The target is a YCII-related domain-containing protein from Devosia sp., and the sequence used here may be just one domain of it. The binding site spans helices, loops and a stretch of beta strand, mixing charged side chains with hydrophobic ones.

Target sequence: MRWIAIFTNKVNTQKLREAHLQAHLEYFSAQTKITLAGSTTPHGSSASNGGVWVIKDASYEEALKICEDDPFFIAGLRQRIDLFEYKVAPKFENAV

The binder is a nanobody of 116 residues, which starts as: EVKLVESGGGLVQPGGSLRLSCAASGSLSRFSRIGWYRQTPGKQRDLVADINIKGGIYYGDSVKGRFTISRDNTKNTVYLQMNSLKPEDTAVYYCYGQLRGGGDYWGQGTQVTVSS

Computed backbone of the complex, before any changes:
């Protein structure tokens, strides 16, 4: 099963994010099931407001655990995790 | 089916303390995060503090160092200890829980008034 995880951060958490960024990068880089990872930034802002992961070959419970074991989540940075089953159009199956 | 019930609000002098309680109708492990918002008339609800399923805690800047959030998983209750209260802390305080499977739940609110 493939999942898309959409992360929304709490407002005014730039210091908290900076404090945990290195651990966060090391964490998701070690996750073999994460096939895409990136941060989001609102138009007109210089600060990240969240991010997106794509997770392959996982149950819902496994995908959720991958998200909840993230140092950013553990530190309380995330306002919200939206975890959806993600079906990819045939042309793009090898991109994620 | 999910219920959140606040208690512990009231009138208190500046510099005083109150402890709010939020009793959940089921296990706290159902929530991705649970905590407290507050609202003054004519304004949006502001996040005061929350605690997530992994124990990560957030405090709003205006309450950091004065308020403490905690939980008791055996009583399915979340607490907000409010110390060094100021008139600007006057608000309706709402318990809020976000379910791990999705869904947002709010208590009915409890009034906190800080006045001499």
């Amino acid at each position: 099963m493939r999942w898309i995880a959409i992360f929304t951060n709490k407002v005014n958490t730039q210091k908290l994010r900076e404090a945990h960024l290195q651990a966060h990068l090391e964490y998701f880089s070690a996750q073999t099931k994460i096939t895409l990872a990136g941060s989001t930034t609102p138009h007109g802002s210089s600060a990240s407001n969240g991010g997106v992961w794509v997770i392959k070959d996982a149950s819902y419970e496994e995908a959720l655990k991958i998200c909840e074991d993230d140092p950013f989540f553990i530190a309380g940075l995330r306002q919200r995790i939206d975890l959806f089953e993600y079906k990819v159009a045939p042309k793009f199956e090898n991109a994620v | 089916e999910v219920k959140l019930v606040e208690s512990g609000g009231g009138l208190v002098q500046p510099g005083g303390s109150l402890r709010l309680s939020c009793a959940a109708s089921g296990s706290l492990s159902r929530f991705s995060r649970i905590g407290w918002y507050r609202q003054t008339p004519g304004k949006q609800r502001d996040l005061v503090a929350d605690i997530n399923i992994k124990g990560g805690i957030y405090y709003g800047d205006s309450v950091k160092g004065r308020f403490t959030i905690s939980r008791d998983n055996t009583k399915n209750t979340v607490y907000l200890q409010m110390n060094s209260l100021k008139p600007e802390d006057t608000a309706v305080y709402y318990c809020y829980g976000q379910l791990r499977g999705g869904g947002d739940y709010w208590g009915q609110g409890t009034q906190v008034t800080v006045s001499s």

Residues are numbered sequentially along each chain, not by an antibody scheme. All structures and outcomes here come from computational prediction, with no laboratory measurement behind them.

At the start, the binder's CDR1 reaches the backbone of target Q79 through R33. CDR2 lies against target F73 and forms salt bridges to K10 and D69, while CDR3 forms them to E68 and R80. Each mutant is built from, and compared with, the best design so far, which we call the parent.

Does R33N/G56V/Y58F bring about stronger predicted binding than the starting design? Yes, much stronger. In CDR1, R33 hydrogen-bonds to the backbone of target Q79, whereas the shorter N33 bonds to the backbones of both R78 and Q79. In CDR2, V56 brushes target I74, A75 and G76, and F58 adds L16 to the tyrosine's contacts with K10 and T13.

Elsewhere, binder S32 meets target F73, and Q98 gives up its bond to the Q79 backbone. Binder G101 and G102 now pair backbone to backbone with target L83 and I81, much as neighbouring strands do. We cannot divide the credit here, and all three mutations go forward in the new parent.

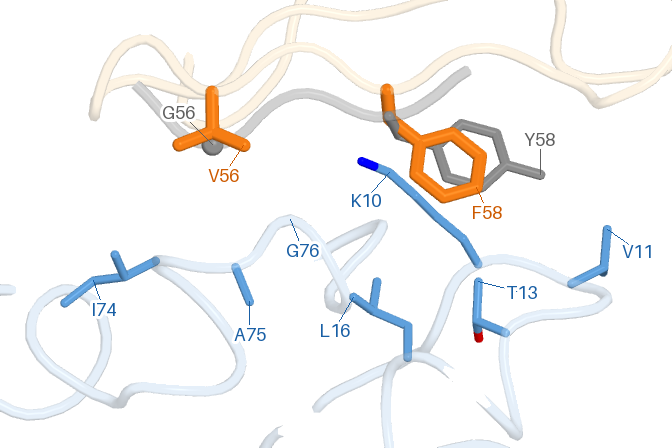
Y58F and G56V near target K10, T13, L16 and I74 to G76, with old side chains in gray, new ones in orange and target residues in blue. The close-ups each come from a single predicted structure, whose polar contacts are dashed; the discussion ignores those that don't recur across predictions.

Should we expect R30S/I53L/K54H to bind worse than the parent? No, about the same. Position 30 in CDR1 has no lasting contact either way. In CDR2, L53 keeps target F73 and adds E68, while H54 trades the lysine's salt bridge with D69 for a hydrogen bond to the E68 backbone. That bridge seems replaceable, at least in this combination, but the parent stays.

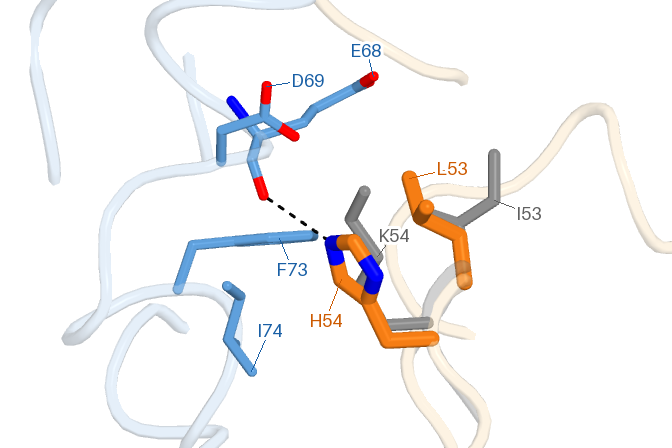
K54H and I53L beside target E68, D69, F73 and I74.

Does N33D/G101R lose predicted affinity? Yes, a great deal. D33 no longer bonds to the backbones of target R78 and Q79, plausibly because aspartate lacks asparagine's hydrogen-bond donor. In CDR3, R101 finds a salt bridge with target E61, but the backbone pairing with L83 and I81 is gone. Either mutation could be responsible.

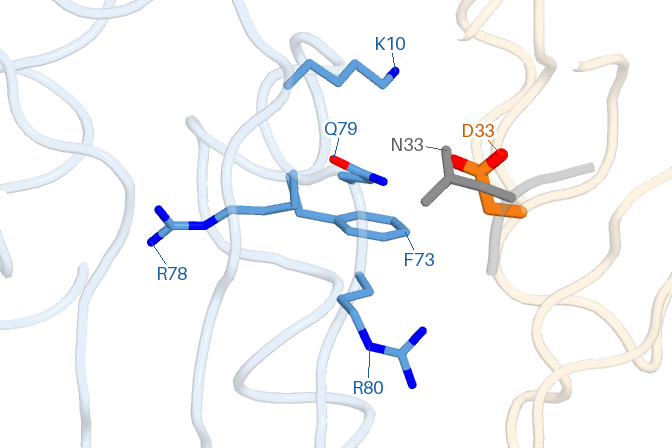
N33D with target K10, F73, R78, Q79 and R80.

Does Q98D/R100V leave modelled binding intact? No, it impairs it severely, and the mutant cannot be placed reliably on the target. The parent shows what these CDR3 residues were doing. Q98 hydrogen-bonds to target R80, while R100 lies along L64, forms a salt bridge with E68 and bonds to Y60 through its backbone. Valine has neither the arginine's reach nor its charge, which may be part of the problem.

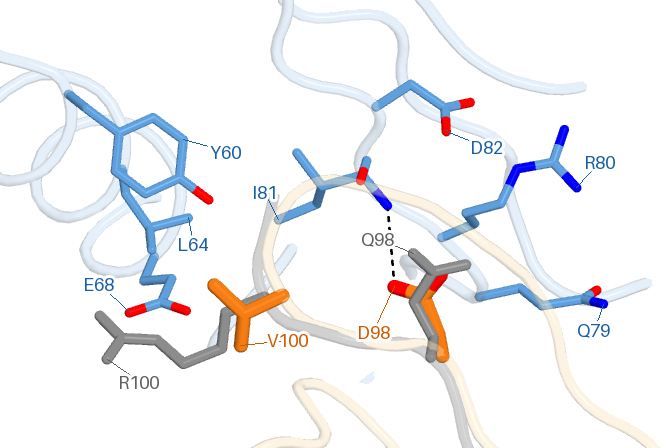
R100V and Q98D among target Y60, L64, E68 and Q79 to D82.

Is V56G/F58Y predicted to bind more strongly than the parent? No, binding weakens sharply. This mutant restores the two original CDR2 residues while keeping N33. G56 only grazes target I74, Y58 loses L16, and binder K54 ends up near the like-charged target K65. So V56 and F58 matter as a pair, probably by offering a more hydrophobic face, though we cannot separate their contributions.

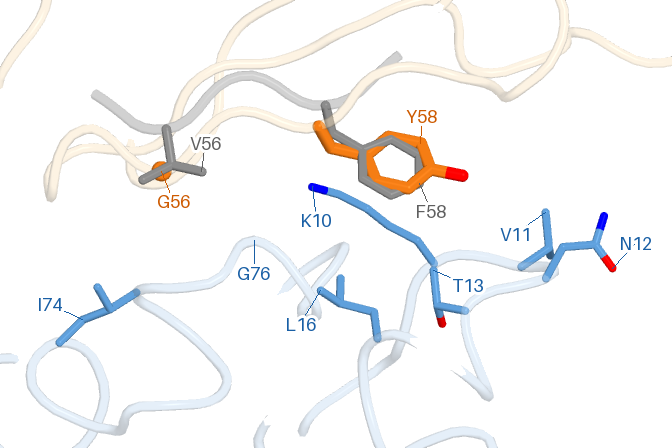
F58Y and V56G near target K10, T13, L16, I74 and G76.

Should V56L/G103Y bind worse than the parent in the model? Yes, worse. L56 sits more fully against target I74, A75 and G76 than valine does. In CDR3, Y103 loses the glycine's light contact with R80 and D82, and neighbouring G102 lets go of the I81 backbone. A bulky residue may disturb this glycine-rich loop, but the leucine could also contribute, since more contact need not mean a better fit.

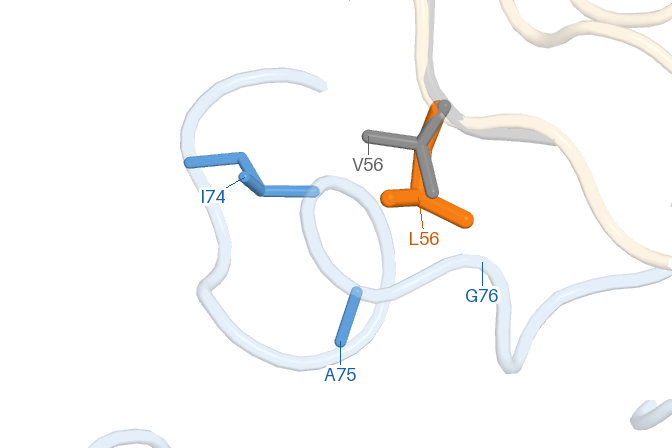
V56L next to target I74, A75 and G76.

Does K54Y/Q98N/G102S lose computed affinity? Yes, it does. Y54 keeps the lysine's neighbours and replaces the salt bridge to target D69 with hydrogen bonds to D69 and the E68 backbone. The shorter N98 still touches R80 but no longer hydrogen-bonds to it, and S102 loses the backbone bond to I81. The CDR3 losses are a plausible cause, although none of the mutations is isolated.

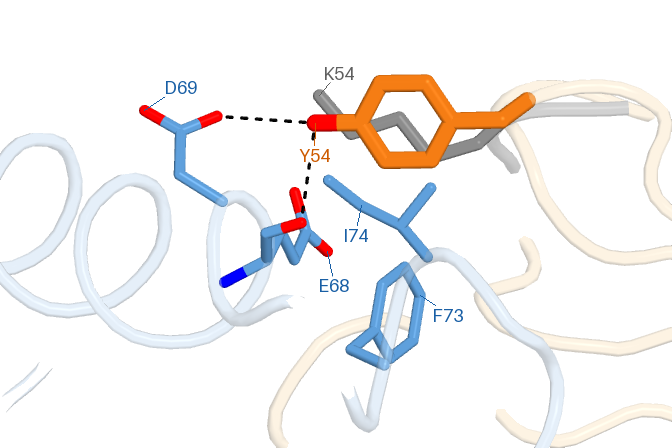
K54Y with target E68, D69, F73 and I74.

Does predicted binding survive D50E/R100I? No, it falls steeply, and no dependable arrangement of the complex emerges. In the parent, D50 of CDR2 forms a salt bridge with target K10. Glutamate keeps the charge but is longer, which could spoil the geometry. Isoleucine at 100, like valine earlier, cannot pair with target E68.

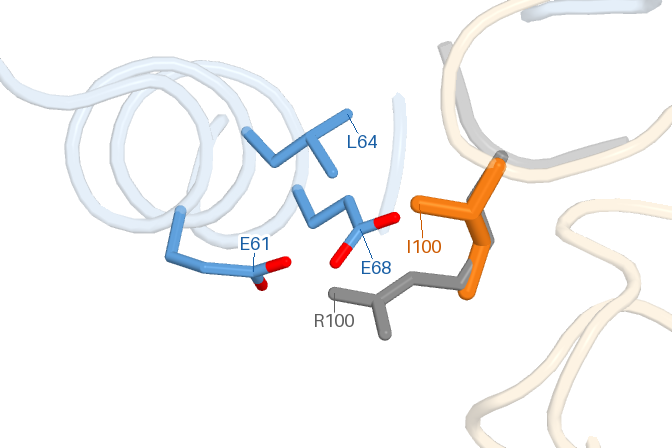
R100I laid onto the parent's pose, near target E61, L64 and E68.

Does D50H/Y96N strengthen modelled binding? No, it becomes much weaker. H50 still rests against target K10 but forms no salt bridge, and a new hydrogen bond from binder N33 to K10 evidently does not make up the difference. At the base of CDR3, N96 loses the tyrosine's faint contact with Q79 and R80. The missing charge pair looks like the larger loss.

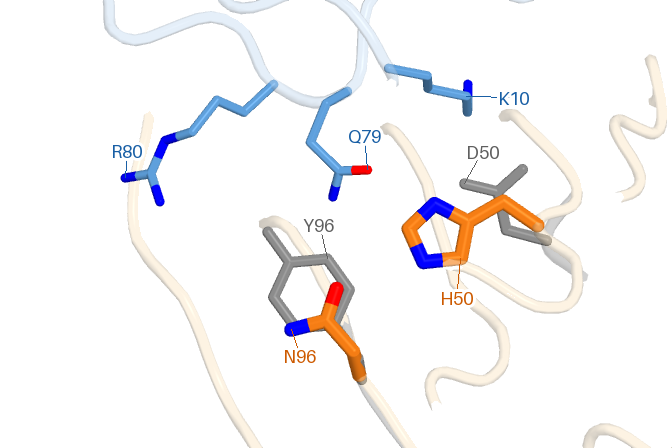
D50H and Y96N with target K10, Q79 and R80.

Is S32T/Y96E/L99I expected to bind worse than the parent? Yes, it is. T32 touches target F73 just as serine does, E96 loses only slight contacts, and position 99 has no persistent partner before or after. Binder G102 loses its bond to the target I81 backbone while Q98 gains one. These contacts do not clearly explain the decline.

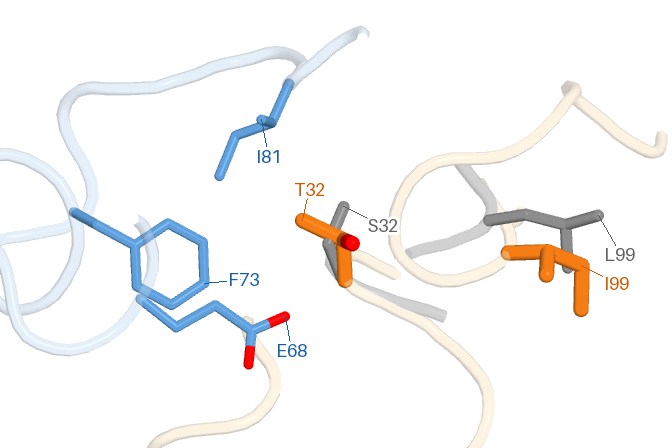
S32T and L99I near target E68, F73 and I81.

Does Y96N/G102N give up predicted affinity? No, affinity is preserved, and we keep the parent. N96 again has no regular contact. N102 exchanges the glycine's backbone bond with target I81 for a hydrogen bond to D82 and contact with F84, so that backbone bond is not indispensable. Since Y96N is tolerated here, D50H becomes the likelier cause of the earlier D50H/Y96N drop.

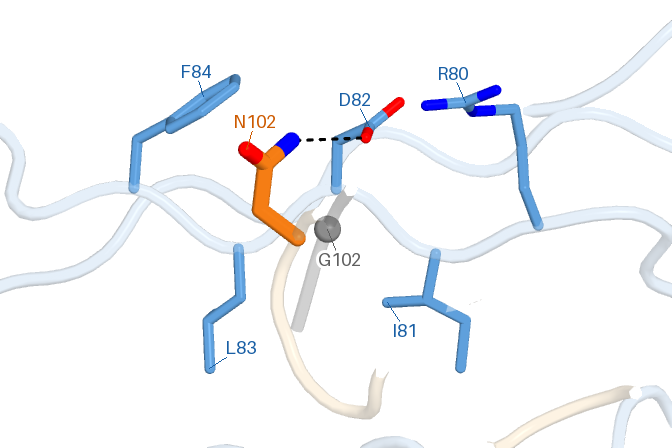
G102N along target R80 to F84.

Does S32E/N33L leave computed binding intact? No, it suffers badly, and the model cannot settle on a binding position. Leucine has no side-chain group to reproduce the bonds from N33 to the backbones of target R78 and Q79. Glutamate puts a larger, charged residue where S32 meets F73, with the acidic E68 nearby. Either could upset CDR1.

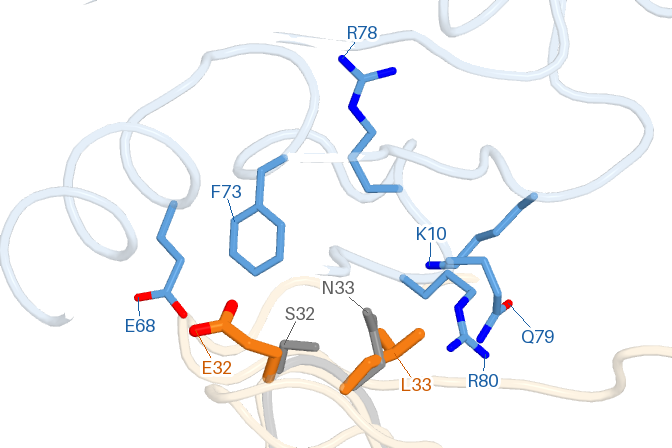
N33L and S32E laid onto the parent's pose, near target E68, F73, R78 and Q79.

Does S32R/Y96F/Q98F yield stronger predicted binding? No, far weaker. R32 keeps target F73 and reaches I81, bonding to its backbone. But F96 has no stable contact, and F98 only skims Q79, abandoning R80. Binder N33 also loses its bonds to R78 and Q79, and G101 its bond to L83. The mutations seem to unseat interactions beyond their own positions.

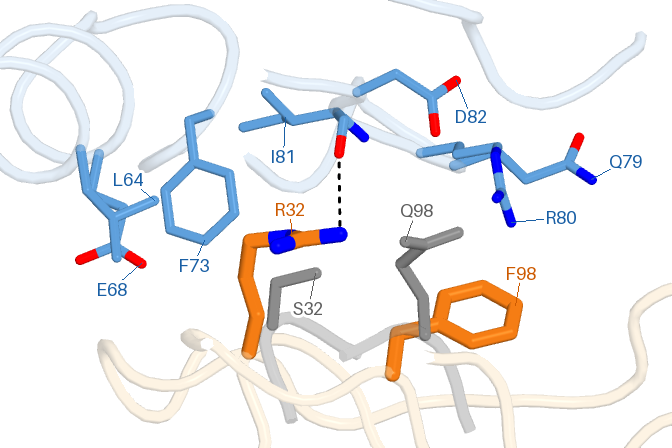
S32R and Q98F among target E68, F73 and Q79 to D82.

Should we expect D50F/F58E/G102M to bind worse than the parent? Yes, much worse. The salt bridge with target K10 moves from position 50 to E58, leaving F50 simply lying against the lysine. E58 gives up the phenylalanine's contacts with T13 and L16, and M102 loses the backbone bond to I81. Supplying an acid somewhere near K10 is apparently not enough.

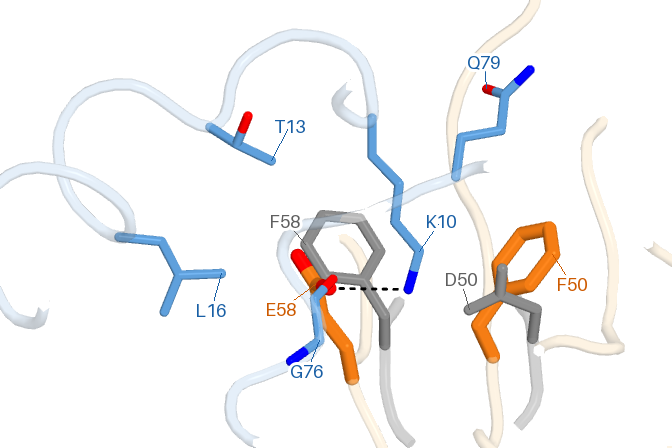
F58E and D50F near target K10, T13 and L16.

Does Y96M/R100Y lose affinity in the model? Yes, by a wide margin. M96 has no consistent contact. Y100 still covers target L64 and hydrogen-bonds to E68, but the salt bridge and the backbone bond to Y60 disappear, along with the pairing of binder G101 and G102 with the target strand. Together with the valine and isoleucine mutants, this suggests that R100 helps anchor CDR3.

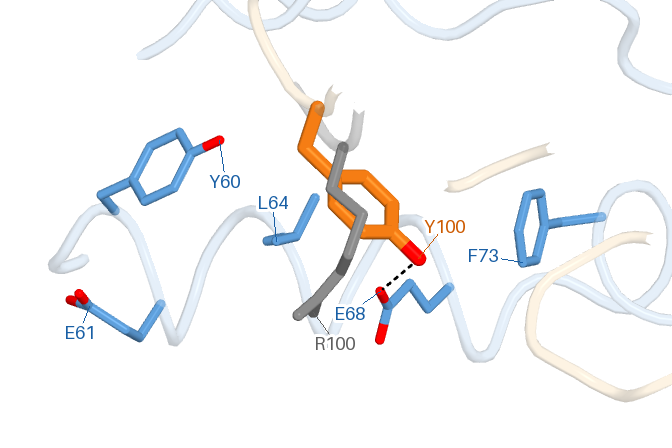
R100Y with target Y60, L64 and E68.

Does D50W/G103Y leave predicted binding intact? No, it is greatly impaired, with no trustworthy placement on the target. Tryptophan removes the charge that pairs with target K10 and adds considerable bulk, while tyrosine replaces a flexible glycine near R80 and D82. G103Y also appears in an earlier mutant with a milder decline, which hints that D50W adds damage of its own.

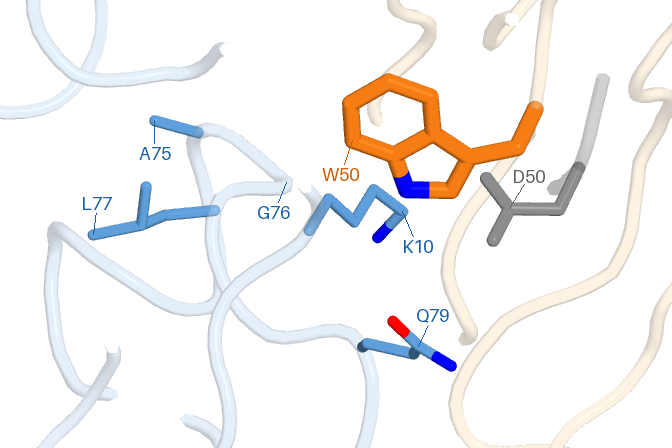
D50W near target K10, A75, G76, L77 and Q79.

Does Y96W/Q98H bring about stronger predicted binding than the parent? Yes, it does. The larger ring of W96 rests on target Q79, which tyrosine only brushes. H98 loses the glutamine's hydrogen bond to R80 but lies against both R80 and I81 and bonds to the I81 backbone, while G102 releases it. Binder D104 also settles against R80, its salt-bridge partner. Fuller coverage of this strand may explain the gain, and both mutations are kept.

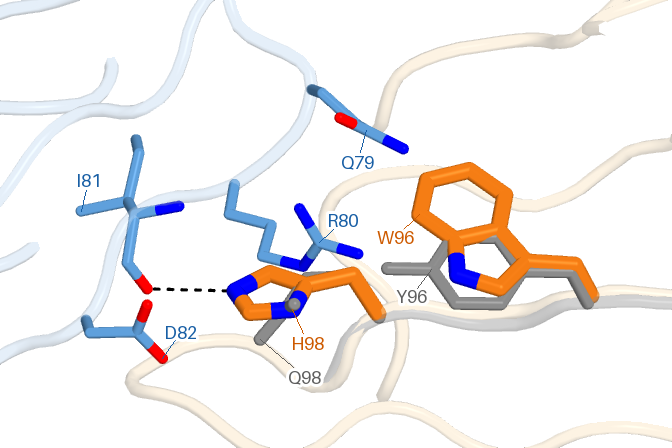
Q98H and Y96W along target Q79 to D82.

That makes R33N/G56V/Y58F/Y96W/Q98H the best design overall, with a confidently modelled interface and far better predicted binding than the start.

Final sequence: EVKLVESGGGLVQPGGSLRLSCAASGSLSRFSNIGWYRQTPGKQRDLVADINIKGVIFYGDSVKGRFTISRDNTKNTVYLQMNSLKPEDTAVYYCWGHLRGGGDYWGQGTQVTVSS

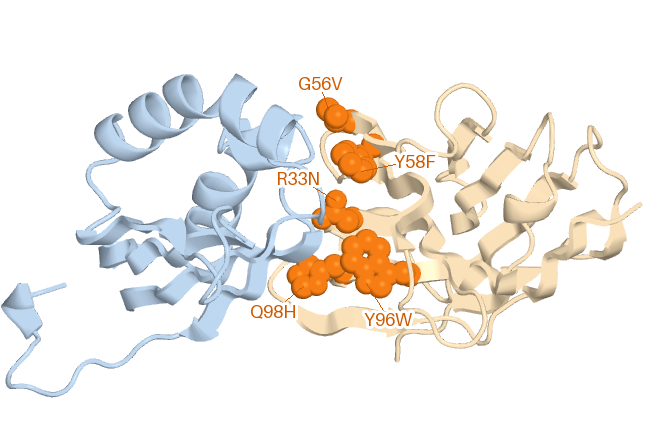
The whole final complex, with the target in pale blue, the binder in pale orange and the side chains that differ from the start as orange spheres.

So what does this target want? Every mutant changes several positions, so individual preferences are inferences, but the predictions favor a binder that follows the target's backbone from R78 to L83. That means a compact amide at binder position 33, histidine at 98 paired with tryptophan at 96, and glycine at 101.

They also favor keeping the binder's charged anchors: D50 for target K10, and R100 for E68 and L64. Every mutant that replaces either has much weaker predicted binding. Binder D104 pairs with target R80 too, though it is never varied. For shape, the predictions favor F58 against target K10, T13 and L16 together with V56 near I74 to G76, and S32, N52 and I53 around F73.

There appears to be some freedom at binder positions 30, 53, 54 and 102. The changes to avoid, on these predictions, are aspartate or leucine at 33, large charged residues at 32, bulk at 103, and new side-chain contacts that come at the expense of the backbone bonds along the target's strand.